Mutations in a minibinder against dephospho-CoA kinase

The target is dephospho-CoA kinase from Muribaculaceae.

Target sequence: MASRLIAITGGIGSGKSVVSRILKVMGYAVYDTDTQARRLMNQSADVKARLVACFGPEIYHNGLLNAPRLSQIVFGNNEALSCLNGIVHPAVRCDLRQWAGRCQSRYAFVETALLYESRLCDIVDSIWKVTAPLTTRVQRVMARNGLTEAEVLARIEAQAAEDRVNEKTHIIVNDGIEALLPQVMRLLK

Starting binder sequence: MKPTKEQLEAFKEYFAKLPYWFRVMLFVAAQGAGPEDEDEYADIDFGEVTDEEYERMYKAVYLQ

Predicted structure:
Amino acid sequence: MASRLIAITGGIGSGKSVVSRILKVMGYAVYDTDTQARRLMNQSADVKARLVACFGPEIYHNGLLNAPRLSQIVFGNNEALSCLNGIVHPAVRCDLRQWAGRCQSRYAFVETALLYESRLCDIVDSIWKVTAPLTTRVQRVMARNGLTEAEVLARIEAQAAEDRVNEKTHIIVNDGIEALLPQVMRLLK
Amino acid sequence: MKPTKEQLEAFKEYFAKLPYWFRVMLFVAAQGAGPEDEDEYADIDFGEVTDEEYERMYKAVYLQ
């Protein structure tokens, strides 16, 4: 009846976007939480009203978010950042449910880096966690970004709260050795 | 007024803790681009962002 909702997640350097692209080429619908959070903040009257109530009307200019002004309010202020996330995360969950309800295929996918923080883990049926060995992830990020090993490791550590596996989780290995497509096909069965 | 080295590094550290979607919105705003241009920046890797680009974001937050 409703589509089976599958989260695609993974830490920095894992390559989760490659899995999402494979799925899009195969014709599956993929919800990008980052893009939709931005849309909701600029276009949802309810989200805008809640944000204005929390932070004041000056965070909007001509109906569009004034990101520098919102940054001034939340920078160094964990309570304000928590308030922001307390508005945006539920809005994304609601939007995702509506989007998934409109999907007509057996599977619908959501790509997110914030599976647990946003509590999307509670509404998905399955989780595909894209992984790679730590050394591979570090090498990829260093090569792509020109960062030192220490800088990359610090960024990986900052994402530690999202580095979990539960009973709904299936692992996809993106180590440059194992092919991704057979793993995706196996999970789709 | 330009940020000191210490101010810029503190800014980067806090910036890295923000949700990705928020970091994109701030980066786009600091470029002088509008929300309609955000799709052009949707795949930003903030490890590739230069100190000059971080300074523009810092200035957008603190010196407007």

All structures and outcomes described here are computed predictions, not measurements.

(1) p.Glu48Leu in the binder: probable impairment of predicted binding. Glu48 lies in a loop and rests against target Asn145. With leucine there, the binder cannot be placed reliably on the target. A hydrophobic side chain may be a poor match for this polar patch, which includes target Arg144. The starting sequence remains the working design.

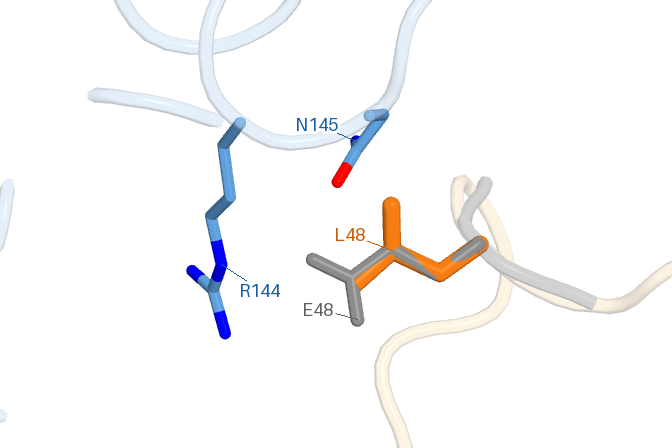
p.Glu48Leu overlaid on the earlier pose, with the old side chain in gray, the new one in orange, and target Arg144 and Asn145 in blue. Each close-up shows one of several predicted models, with close polar atoms joined by dashes; a bond that most other predictions lack is treated as absent in the text.

(2) Variant p.Gly47Asp is predicted to bind about as well as the working design. Gly47, in the same loop, only grazes target Asn145, Leu147 and Arg155. Aspartate could in principle pair with the arginine, but the modelled complex is too uncertain to establish any contact. The working design is unchanged.

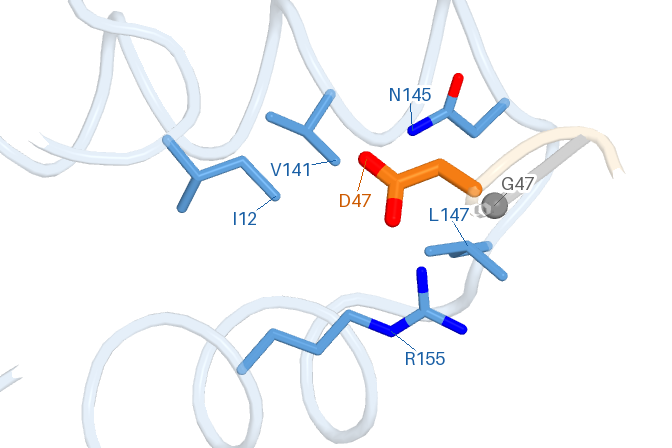
p.Gly47Asp overlaid on the earlier pose, with target Asn145, Leu147 and Arg155.

(3) The binder is altered by p.Trp21Phe and p.Phe22Gln, and its predicted grip loosens. In binder helix 2, Trp21 contacts target Asp34, Ala37, Arg38, Met41, Leu84 and Val88, while its neighbour Phe22 meets target Ala67, Leu70, Ser71, Val74 and Leu84. The variant has no well-defined binding mode. A smaller ring and a polar amide may cover this largely hydrophobic surface poorly, although their effects cannot be separated. Neither mutation is kept.

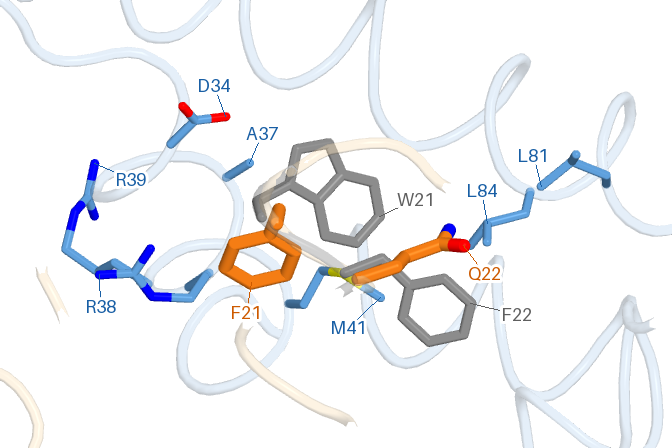
p.Trp21Phe and p.Phe22Gln overlaid on the earlier pose, with target Asp34, Ala37, Arg38, Met41 and Leu84.

(4) Once p.Leu26Phe is introduced, the binder is expected to hold the target more loosely. Leu26, in helix 2, sits against target Ala67 and Pro68. The variant yields no dependable placement, possibly because a rigid aromatic ring needs more room than this contact allows. Leucine stays.

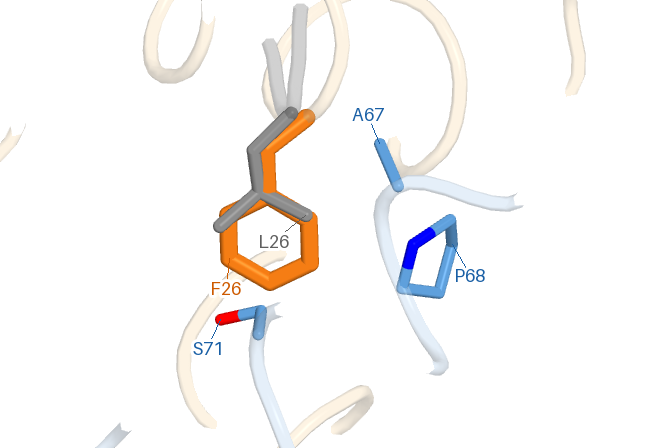
p.Leu26Phe with target Ala67, Pro68 and Ser71.

(5) If p.Phe11Leu is made, predicted binding goes down. Phe11, in helix 1, lies against target Phe75, whereas the leucine variant docks uncertainly. Leucine preserves hydrophobicity, so the size or aromatic face of the original ring may be what matters. The mutation is dropped.

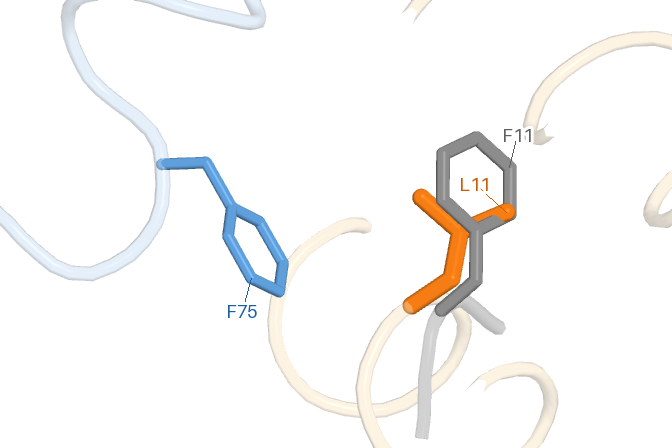
p.Phe11Leu with target Phe75.

(6) p.Phe22Leu in the binder: probable improvement in predicted binding. At this helix 2 position, leucine keeps the contacts with target Ala67 and Leu70 but gives up those with Ser71, Val74 and Leu84. Binder Val61 also loses its contact with target Ser71 and its backbone hydrogen bond to target Gln72. These losses do not explain the gain, though a smaller side chain may let the helix settle more comfortably. The variant becomes the working design.

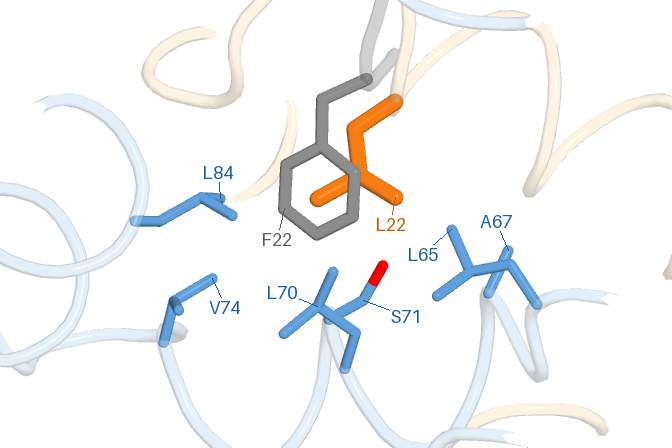
p.Phe22Leu with target Ala67, Leu70, Ser71, Val74 and Leu84.

(7) Variant p.Gly47Asp, now made alongside Leu22, behaves in the prediction as a greatly improved binder. In the working design, Gly47 shares a backbone hydrogen bond with target Asn145. Aspartate instead rests against that residue and forms a salt bridge with target Arg155. Binder Asp45 gains a hydrogen bond to target Asn145 while losing its packing against target Arg144. The new charge pair plausibly drives the gain, and the neutral result in variant 2 suggests that it depends on how the rest of the binder sits. Asp47 is carried forward.

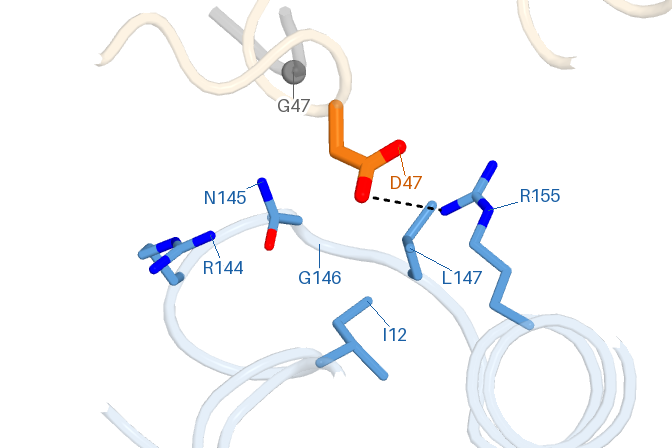
p.Gly47Asp with target Arg144, Asn145, Leu147 and Arg155.

(8) The binder is altered by p.Leu22Val, and its modelled grip loosens sharply. Leu22 contacts target Ala67 and Leu70, but with valine no reliable complex emerges. Valine is shorter and less favourable in a helix, either of which could contribute. Taken with variant 6, this suggests a preference for an intermediate size. Leucine is retained.

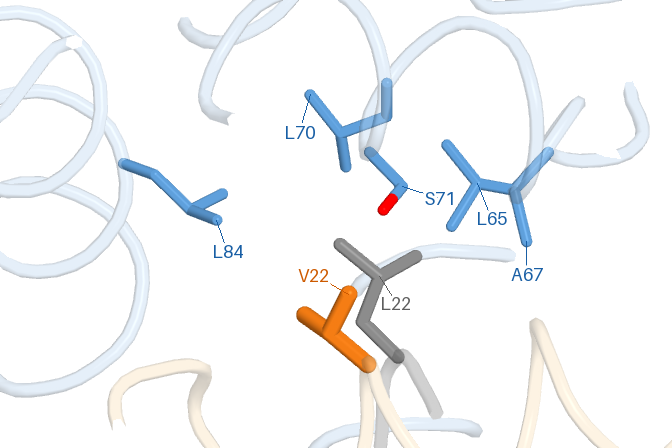
p.Leu22Val with target Leu65, Ala67, Leu70 and Leu84.

(9) With p.Tyr14Lys in place, the binder is predicted to bind more tightly. Tyr14, in helix 1, touches target Phe75 and Gly76, and lysine keeps only the Phe75 contact. Elsewhere, binder Pro19 gains a contact with target Leu81. The aliphatic stem of lysine may substitute for the ring while allowing a small shift in the neighbouring loop. Lys14 joins the working design.

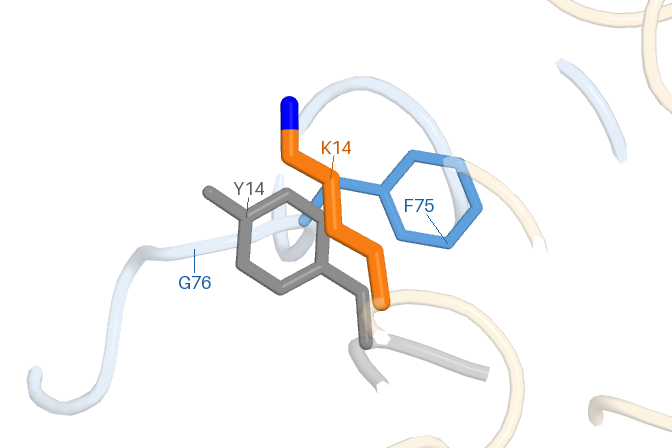
p.Tyr14Lys with target Phe75 and Gly76.

(10) If p.Phe15Leu is made, computed binding falls. Phe15, in helix 1, only brushes target Phe75. Leucine makes fuller contact with that ring, but binder Val61 loses its contact with target Pro68. The phenylalanine may help hold the binder's helices in position, so that a local gain comes at a cost elsewhere. The mutation is not kept.

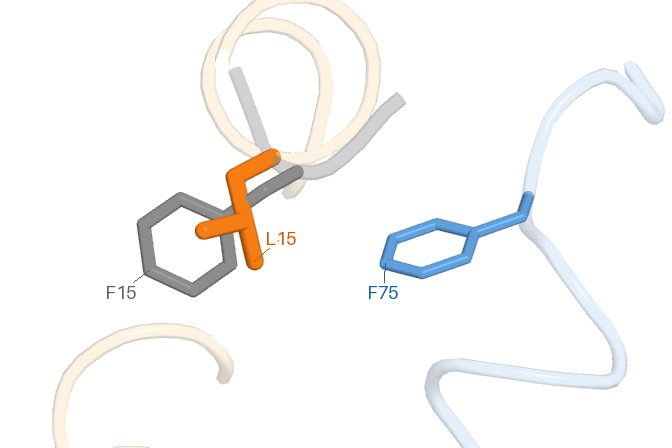
p.Phe15Leu with target Phe75.

(11) p.Ala60Phe in the binder: probable severe impairment of predicted binding. Ala60, in helix 4, sits against target Pro68, and the variant has no trustworthy placement. A space that suits a methyl group probably cannot take a phenyl ring, echoing variant 4 at the same target proline. Alanine stays.

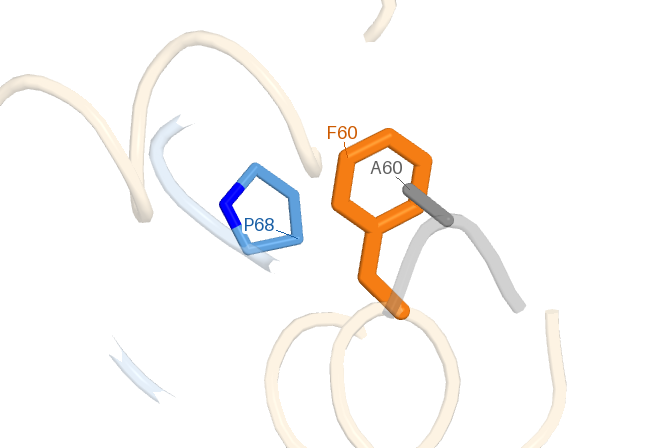
p.Ala60Phe with target Pro68.

(12) The variant combining p.Trp21Tyr and p.Ala29Arg is modelled as an improved binder. Both positions lie in helix 2. Tyr21 keeps the tryptophan's contacts with target Ala37, Met41, Leu84 and Val88, trades target Asp34 for Arg38, and adds a hydrogen bond to target Asn85. Binder Arg29 preserves the alanine's contact with target Pro68, reaches target Leu64 and hydrogen-bonds to the backbone of target Leu65. Binder Leu18, Pro19 and Pro35 also gain contacts with target Val74, Leu84 and Asn42, respectively. Either new hydrogen bond could help, but this variant alone cannot divide the credit. Both mutations are carried forward.

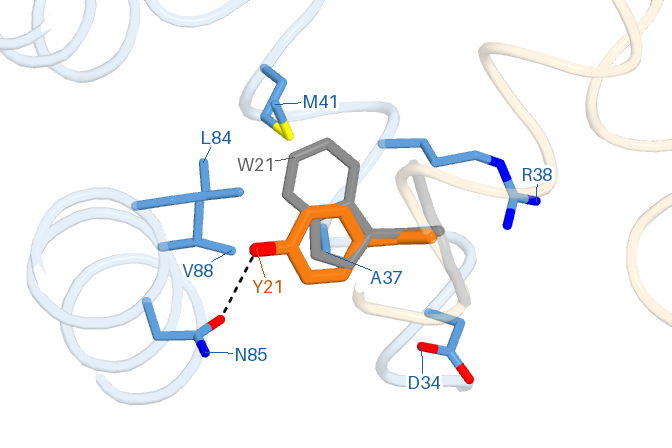
p.Trp21Tyr with target Ala37, Arg38, Met41, Leu84, Asn85 and Val88.

(13) The binder is altered by p.Ala10Glu, and its predicted grip stays much as it was. Neither alanine nor glutamate makes a persistent target contact from this helix 1 position, which probably explains why the added charge matters little. The working design keeps alanine.

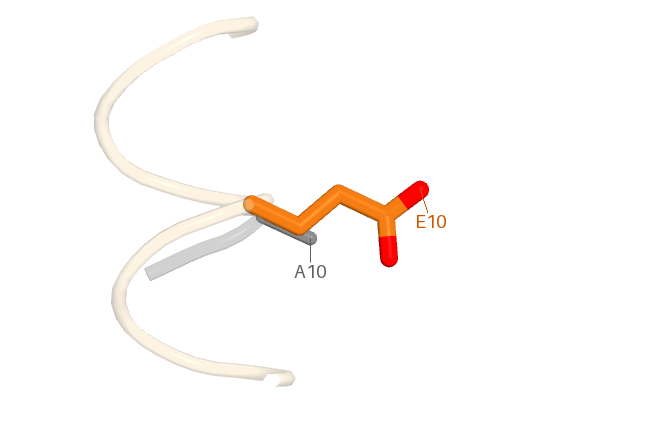
p.Ala10Glu, with no target residue near enough to be drawn.

(14) Once p.Ala42Leu is introduced, the binder is expected to bind far more loosely. Both side chains only skim target Thr35 and Arg38 from this loop position. However, binder Glu38 loses its packing against target Arg38, binder Asp39 loses its salt bridge to that arginine, and binder Arg29 no longer touches target Leu64. The added bulk may displace the adjoining acidic segment. The mutation is dropped.

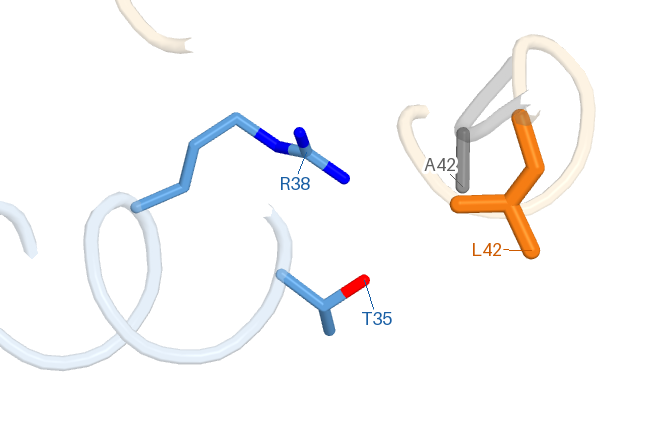
p.Ala42Leu with target Thr35 and Arg38.

(15) If p.Leu18Asn is made, predicted binding drops steeply. Leu18, in the loop between helices 1 and 2, lies against target Val74 and Phe75. The asparagine variant cannot be positioned with confidence. A polar amide is likely a poor partner for these nonpolar side chains, and leucine is retained.

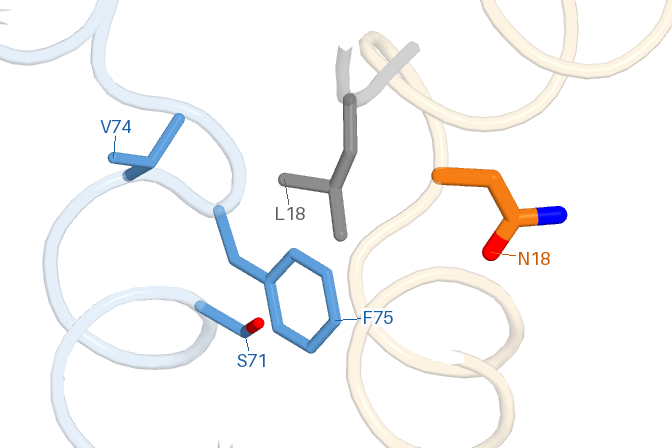
p.Leu18Asn overlaid on the earlier pose, with target Ser71, Val74 and Phe75.

(16) Variant p.Tyr21Trp behaves in the prediction as a compromised binder. The restored tryptophan regains target Asp34 but loses the contact with target Arg38 and the hydrogen bond to target Asn85. Binder Leu18, Met25 and Arg29 also lose contacts with target Val74, Met41 and Leu64, respectively. Because binder Arg29 is still present, this reversal isolates a benefit of tyrosine, plausibly from its hydroxyl group and smaller ring. The separate contribution of Arg29 remains unknown. Tyrosine stays.

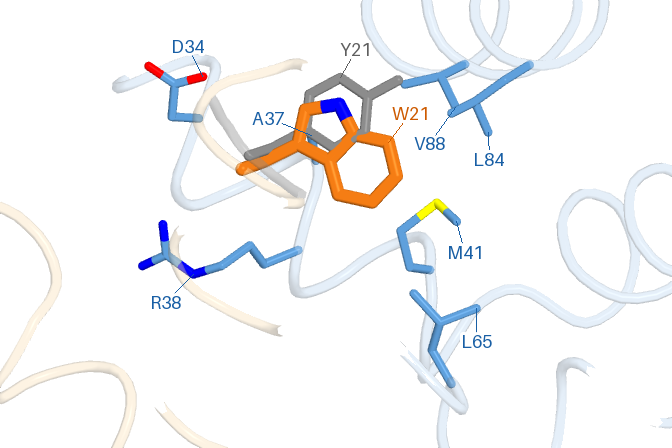
p.Tyr21Trp with target Asp34, Ala37, Arg38, Met41, Leu84 and Val88.

The best design overall is variant 12, which carries p.Tyr14Lys, p.Trp21Tyr, p.Phe22Leu, p.Ala29Arg and p.Gly47Asp. Its interface is modelled with confidence, and it is predicted to bind far better than the starting design.

Final binder sequence: MKPTKEQLEAFKEKFAKLPYYLRVMLFVRAQGAGPEDEDEYADIDFDEVTDEEYERMYKAVYLQ

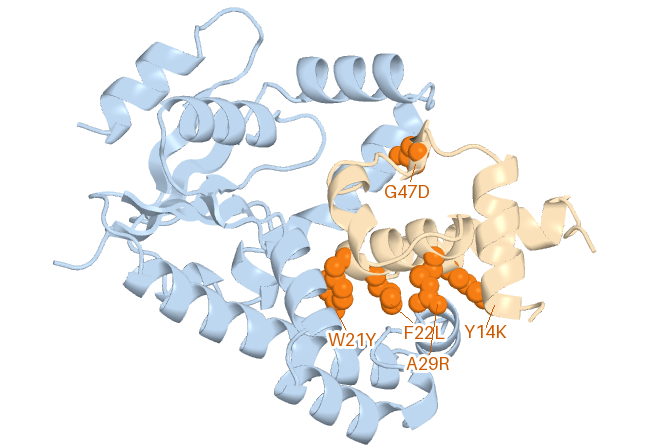
The final complex, with the target in pale blue, the binder in pale orange and the side chains that differ from the start as orange spheres.

Against this target, the predictions favor an interface built around binder helix 2. Position 21 prefers tyrosine, which fits among target Ala37, Met41, Leu84 and Val88 while bonding to target Asn85. Positions 22 and 26 prefer leucine against the patch formed by target Ala67, Pro68 and Leu70, and arginine is accommodated at position 29. Around target Val74 and Phe75, the favored binder residues are hydrophobic Phe11 and Leu18, with lysine preferred to tyrosine at position 14 and phenylalanine to leucine at position 15.

The predictions also favor acidic side chains facing the target's arginines: binder Glu38 and Asp39 at target Arg38, binder Asp45 and Glu48 at target Arg144, and binder Asp47 at target Arg155. They disfavor added bulk at binder positions 26, 42 and 60, valine at 22, leucine in place of Phe11 or Glu48, and a polar side chain such as asparagine at 18.